# A nanobody against phosphoribosyl-ATP pyrophosphohydrolase, substitution by substitution

The starting design was a nanobody (VHH) modelled against a largely helical surface of phosphoribosyl-ATP pyrophosphohydrolase from *Actinomadura soli*. Every structure and every effect on binding described here was computed, not measured.

Target sequence: MDDETPPAGMFDEALALVRDFHAAKQLLISDCPAVPESKREVERLAGDIEQEAAEVAEAIRLGDIEKSAREICDLLYITFGAAISLGLPLDRLFARVHESNMTKESVAPVEGVSQKPHKGRRFREPVLADILAPSQRP

Starting nanobody: QVQLQESGGGLVQAGGSLRLSCAGSGRTSIIVSMAWFRQAPGKEREFVSSILWRTGITVYRDSVKGRFTIARDNAANAVYLQMNSLKPEDTAVYYCAAYGGGGRIIYWGQGTQVTVSS

Predicted structure:
């Protein structure tokens, strides 16, 4: 096999740390993309994300920058954990989502407020299926 | 690609110490993190400790925290596991692992036996 090393992934260090946290605390790690068969595991994963997202939103609404920073890091940590538990190659998936997001059209601010970019005629959905399929390369 | 070679295993009395070494060779620039795992007879392989290659941040399994210390030597492309206050339940084959892209384990060593007698 040729020694063609893939480029370093944008989240390599974060994913390594969170994977090790899962291993050290006996949390779910999956080797390939899959939803857990245990409904309780699915609900725990989804529930942890919901709770943390709510904490982030509340901290922002309160105008508490220190709490916002802490909660955003917690949300990132938990979502990296979900990617580890679901077996997702997150850095490759994220790159495809970024490419898709860049095909959205700008929307001018309204009264100084940023507007969500629009899915215009040139918008393309991210293509993720090839990344999620099991690798067959030896 | 990377080759990993463990050394330093052996037989030791309970309460004793051993120092495991893992030397990496080949294209080691792709290594993100290095770890030790262990596998006792009839059990699944379990995480012991890891160290992030660039920053030196460490992670330990709870049962070894305070007794085992992982360290890296970037110049030698090596990691070490200092194991103190060894117990019979630490008996296992210890494996070195290298993490690469996506924080996934991409290389394993062949393993070194550690046996702790009572």
């Amino acid at each position: 096999m040729d020694d063609e090393t893939p480029p370093a992934g944008m989240f390599d260090e974060a994913l390594a740390l969170v994977r090790d946290f899962h291993a050290a605390k006996q949390l779910l790690i999956s080797d390939c993309p899959a939803v857990p068969e245990s409904k309780r595991e699915v609900e725990r994963l989804a529930g942890d994300i919901e709770q943390e997202a709510a904490e982030v939103a509340e901290a922002i609404r309160l105008g508490d920058i220190e709490k916002s920073a802490r909660e955003i890091c917690d949300l990132l940590y938990i979502t990296f954990g979900a990617a580890i538990s679901l077996g997702l190659p997150l850095d490759r998936l994220f790159a495809r989502v970024h490419e898709s997001n860049m095909t959205k059209e700008s929307v001018a601010p309204v009264e100084g407020v940023s507007q969500k970019p629009h899915k215009g005629r040139r918008f393309r959905e991210p293509v993720l299926a090839d990344i999620l399929a099991p690798s067959q390369r030896p | 690609q990377v080759q990993l070679q463990e050394s330093g295993g052996g037989l030791v009395q309970a309460g004793g110490s051993l120092r495991l070494s893992c030397a990496g060779s080949g294209r080691t620039s792709i290594i993100v993190s290095m770890a030790w795992f262990r596998q006792a007879p009839g059990k699944e392989r379990e995480f012991v400790s890891s160290i992030l290659w660039r920053t030196g941040i460490t992670v330990y399994r709870d049962s070894v925290k305070g007794r085992f210390t992982i360290a890296r030597d970037n110049a030698a492309n090596a990691v070490y596991l200092q194991m103190n206050s060894l117990k019979p339940e630490d008996t296992a084959v210890y494996y070195c692992a290298a993490y690469g892209g996506g924080g996934r384990i991409i290389y394993w060593g062949q393993g070194t036996q550690v046996t702790v007698s009572s």

Residues were numbered sequentially along each chain, without an antibody numbering scheme. The nanobody lay across the target's helical stretch from D12 to K25. Around target D20, binder S50 and Y99 made hydrogen bonds, while framework residues F47 and V59 added packing. In the CDR2 loop, L52 and I57 rested on target L17, and R54 formed a salt bridge with target E13. CDR1 reached target D3 and T5, and the CDR3 backbone hydrogen-bonded to target D12 and R19.

Each mutant was made from the current lead, the best design up to that point, and compared with it.

## R54L

Replacing R54 in CDR2 with leucine was predicted to weaken binding greatly. The arginine had paired with target E13, and the mutant could not be placed on the target with confidence. Leucine offers a carboxylate neither charge nor hydrogen bonds, so the missing salt bridge was the likely cause. The starting design remained the lead.

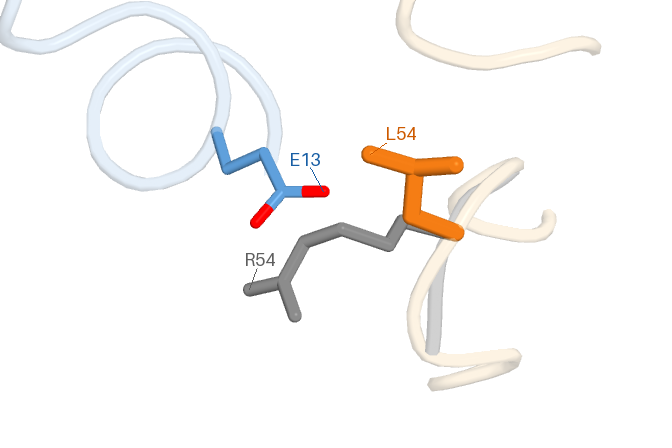
R54L beside target E13, with the old side chain in gray, the new one in orange and the target residue in blue. Dashes in these pictures mark polar contacts in a single prediction; only those that persist from model to model count as bonds in the text.

## S29D

The CDR1 substitution S29D came out ahead in the prediction and became the current lead. Neither serine nor aspartate made a lasting contact with the target, and binder R27 lost its hydrogen bond to target T5. The contacts did not explain the gain.

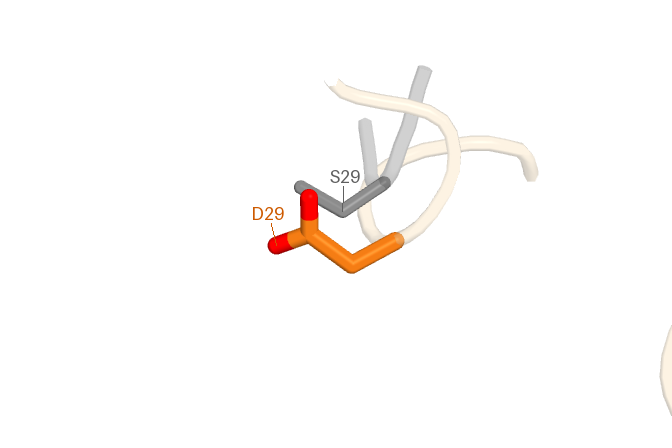
S29D, with no target residue near enough to be drawn.

## V59Y and Y99W

Together, framework V59Y and CDR3 Y99W fell far behind in the prediction and were discarded. Both original residues had lain against target D20, with the tyrosine also hydrogen-bonding to it. No reliable bound arrangement emerged for the mutant. Two larger side chains may have overcrowded the site, though neither could be blamed individually.

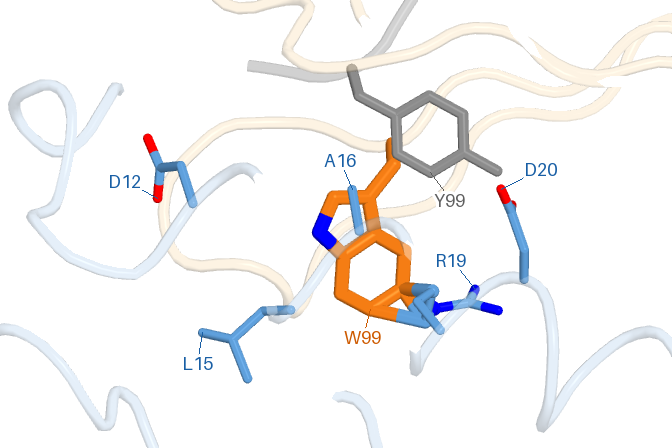
Y99W with target D12, L15, A16, R19 and D20.

## Y99R

With Y99R in CDR3, predicted binding was essentially unchanged. The tyrosine's hydrogen bond and packing with target D20 gave way to a salt bridge, and binder D62 gained packing against target K25. However, the arginine also sat near the positive target R19. Repulsion and lost packing plausibly offset the new attraction, and the current lead kept its tyrosine.

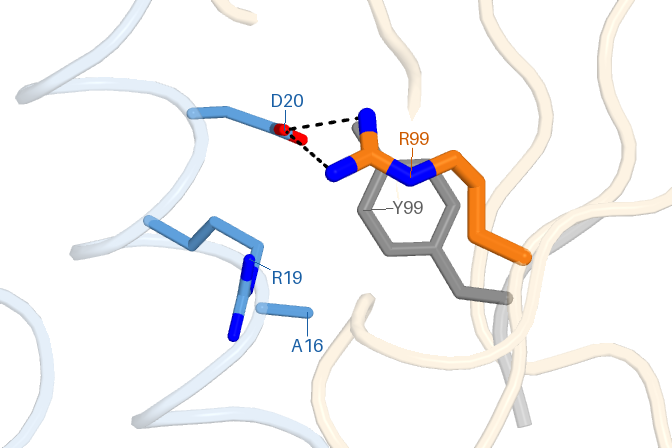
Y99R with target A16, R19 and D20.

## S33D

S33D, in CDR1, was predicted to weaken binding and was not kept. The serine had only grazed target A16 and D20, whereas the aspartate brought a negative charge close to that same D20. Despite some new packing elsewhere, binder Y99 lost its hold on target D20, and binder G102 lost its backbone hydrogen bond to target D12. Repulsion between the carboxylates probably unsettled the surrounding interface.

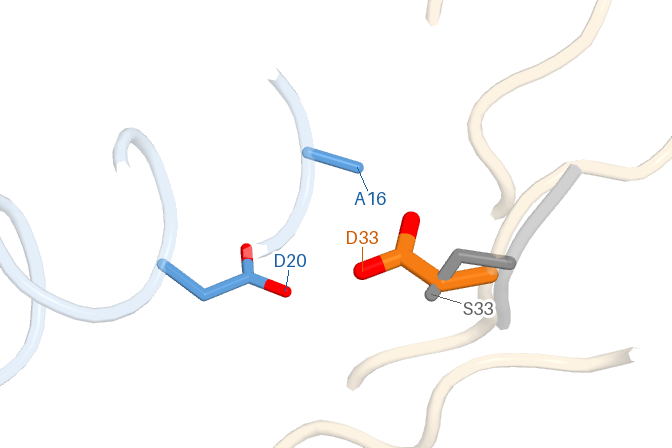
S33D with target A16 and D20.

## G102R and G103K

The CDR3 double mutant G102R and G103K came out behind in the prediction, leaving the lead unchanged. The glycines had made backbone hydrogen bonds to target D12 and R19, respectively, and both bonds disappeared. Binder R102 sat near the like-charged target R92, binder K103 found no consistent partner, and binder Y99 stopped packing against target D20. Glycine permits backbone shapes that other residues resist, so either substitution might have distorted the loop.

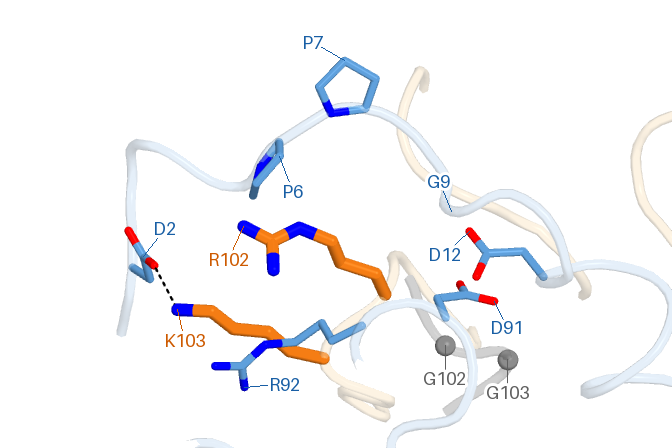
G102R and G103K with target D2, P6, P7, G9, D12, D91 and R92.

## S50R and G103R

Combining S50R in CDR2 with G103R in CDR3 was predicted to weaken binding sharply, and the pair was dropped. The serine had hydrogen-bonded to target D20, and the glycine backbone to target R19. The mutant had no dependable placement. Although arginine can pair with aspartate, there may have been too little room for it at one or both positions.

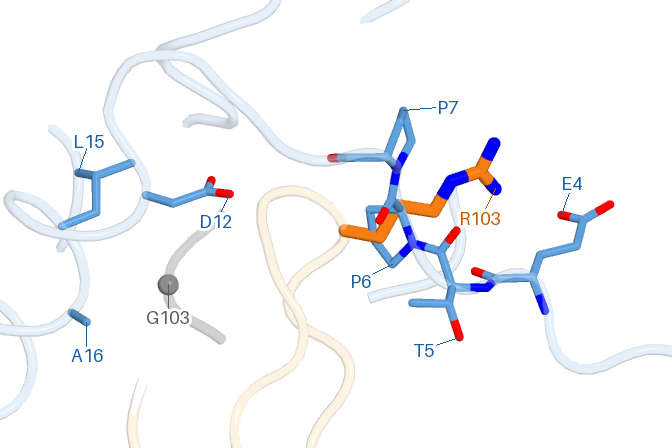
G103R, laid onto the earlier design's pose, with target E4, T5, P6, P7, D12, L15 and A16.

## I57L

I57L in CDR2 was predicted to strengthen binding, and it joined S29D in the current lead. Both side chains packed against target L17. Leucine branches one carbon farther from the backbone and may have fitted this hydrophobic spot more comfortably, but the contacts themselves showed no difference.

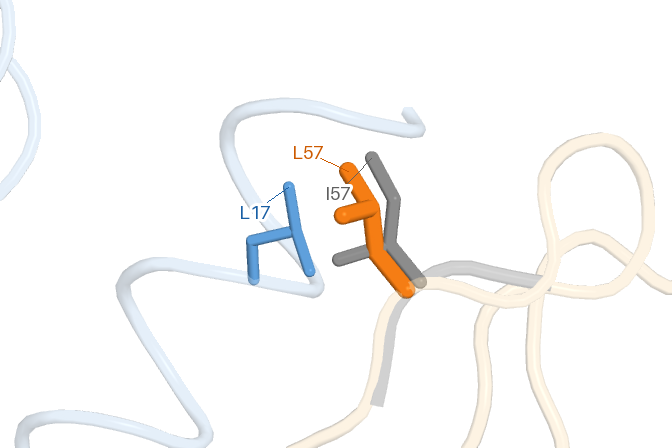
I57L with target L17.

## L52F

The CDR2 substitution L52F came out far behind in the prediction. The leucine had rested against target E13 and L17, while the mutant's position on the target was uncertain. Phenylalanine is also hydrophobic, but its larger, rigid ring may not have fitted the space against the helix. The current lead kept its leucine.

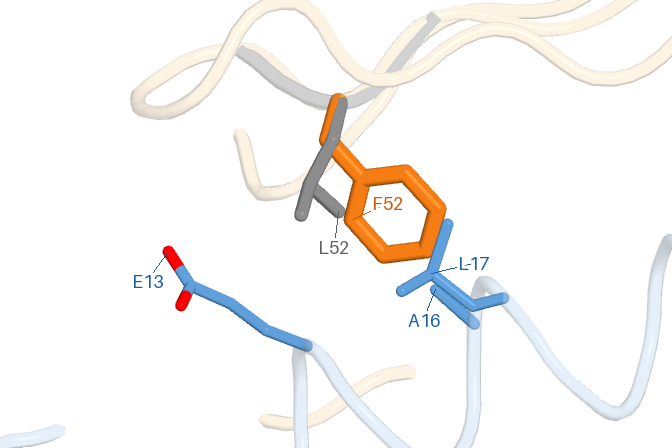
L52F, overlaid on the earlier design's pose, with target E13, A16 and L17.

## Y99R in the I57L background

Made on the updated lead, Y99R came out ahead in the prediction and was carried forward. Arginine again replaced the hydrogen bond to target D20 with a salt bridge, and again lay near target R19. This time it also packed against target A16, R19 and D20, which may have tipped the balance. The two backgrounds differed only by I57L, a reminder that a substitution's predicted value can depend on small changes elsewhere.

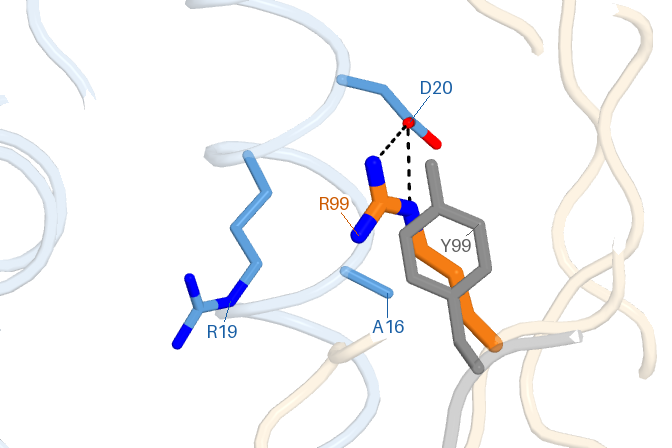
Y99R among target A16, R19 and D20.

## I30P and L52D

The prediction put I30P in CDR1, paired with L52D in CDR2, far behind the current lead. Binder I30 had touched target T5, and binder L52 had rested on target E13 and L17. No convincing complex formed with the new residues, and neither was kept. Aspartate would be poorly suited to a spot flanked by an acid and a leucine, but proline could also have bent CDR1.

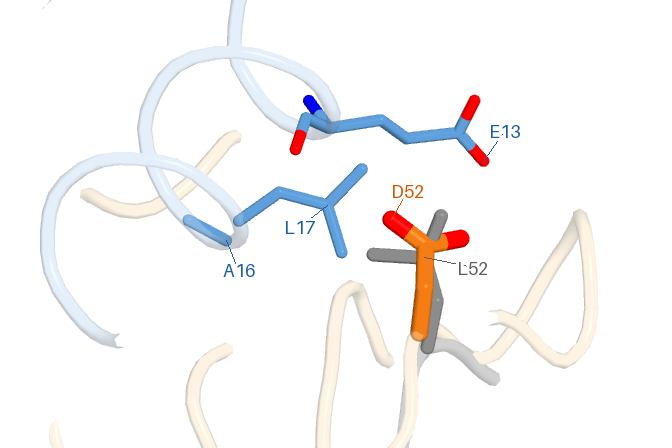
L52D, superimposed on the earlier design's pose, with target E13, A16 and L17.

## I30L

I30L in CDR1 finished about level with the current lead in the prediction. Leucine touched target T5 just as isoleucine had, suggesting that this contact was indifferent to side-chain branching. The isoleucine stayed.

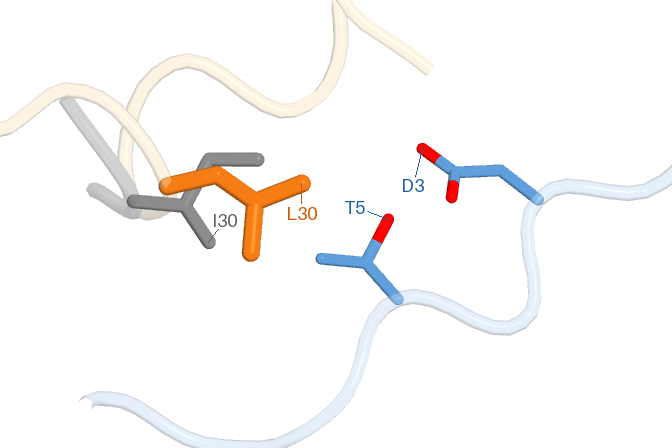
I30L with target D3 and T5.

## S50E

S50E in CDR2 was predicted to weaken binding by a wide margin, so the serine was retained. Its hydroxyl had hydrogen-bonded to target D20, while the glutamate mutant lacked a trustworthy binding position. Charge repulsion was one possible cause. Since the double mutant containing S50R also fared badly, limited space was another, consistent with both results.

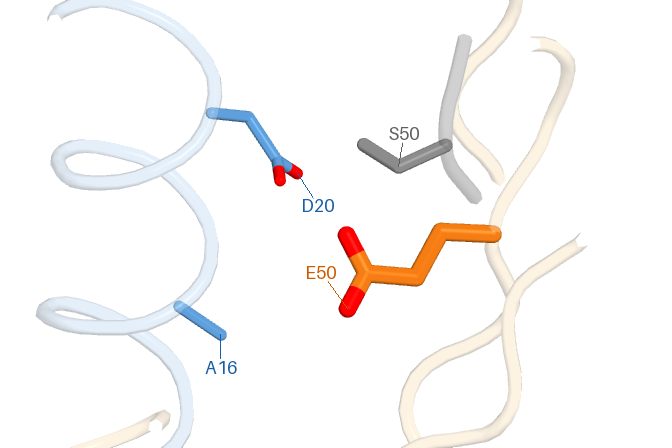
S50E with target A16 and D20.

## W53L and G102R

W53L in CDR2 and G102R in CDR3 together came out ahead in the prediction, and both entered the current lead. Binder position 53 had no stable target contact before or after. Binder R102 preserved the backbone hydrogen bonds that the glycine had been making to target D12 and R19. It also packed against target P89, D91, R92 and P138, formed a salt bridge with target D91, and hydrogen-bonded to the backbone of target R137, despite the nearby positive charge of target R92.

Elsewhere, binder R104 traded its proximity to target R19 for packing against another like charge, target R137. Binder I30 and V32 lost their packing with target T5 and D12, respectively. The added reach of binder R102 was an attractive explanation for the gain, but neither substitution was tested alone, and G102R had come out behind when paired with G103K on an earlier lead.

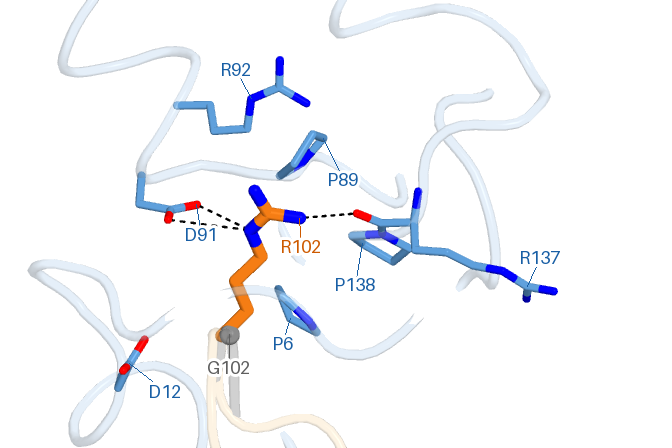
G102R with target P6, D12, P89, D91, R92, R137 and P138.

## V32D

V32D in CDR1 was predicted to weaken binding severely and was set aside. Valine had packed against target E13, whereas aspartate sat close to the negative target D12. Binder R99 also lost packing with target R19 and D20, and binder R102 lost its backbone hydrogen bond to target R19. As with S33D, an acid facing this acidic helix appeared to disturb contacts beyond its own.

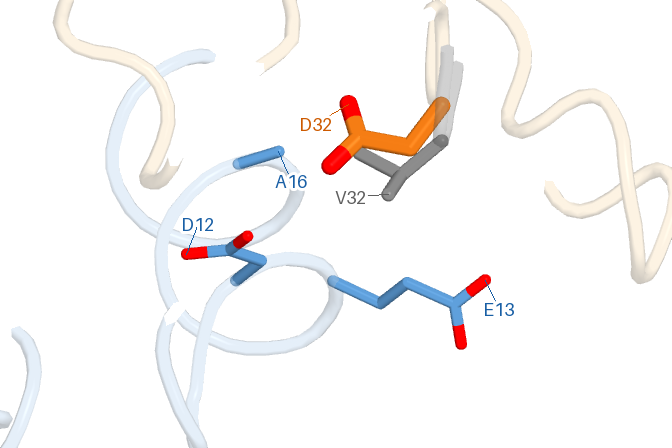
V32D with target D12, E13 and A16.

## The design with S29D, W53L, I57L, Y99R and G102R

The best design overall carried these five substitutions. It came out far ahead of the start in the prediction, with a confidently modelled interface.

Final nanobody: QVQLQESGGGLVQAGGSLRLSCAGSGRTDIIVSMAWFRQAPGKEREFVSSILLRTGLTVYRDSVKGRFTIARDNAANAVYLQMNSLKPEDTAVYYCAARGGRGRIIYWGQGTQVTVSS

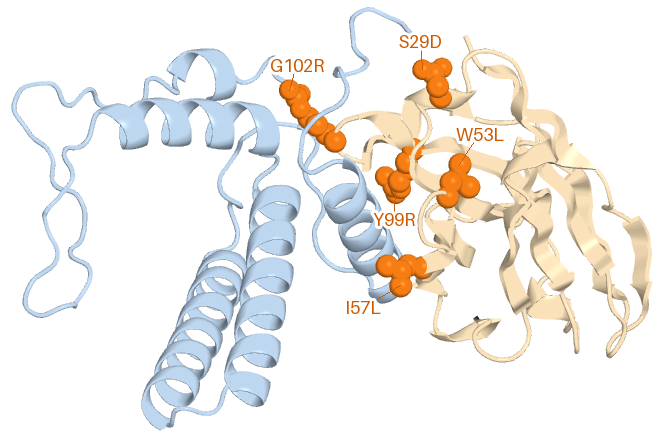
The whole final complex, with the target in pale blue, the binder in pale orange and the side chains that differ from the start as orange spheres.

## What this target wanted from a binder

The predictions favored a binder organized around target D20, with a small hydrogen-bonding serine at binder position 50, packing from binder F47 and V59, and, once I57L was present, arginine at binder position 99. Along the same helix, they favored aliphatic side chains at binder positions 32, 52 and 57 against target E13 and L17, plus a positive binder R54 to pair with target E13. In CDR3, the best design kept backbone hydrogen bonds to target D12 and R19 and, alongside W53L, extended binder R102 toward target D91.

The predictions disfavored acids facing the acidic helix at binder positions 32, 33 and 50, leucine in place of binder R54, and phenylalanine at binder position 52. Extra bulk at binder position 59, tryptophan at 99 and replacement of G103 also looked risky, although that evidence came only from double mutants.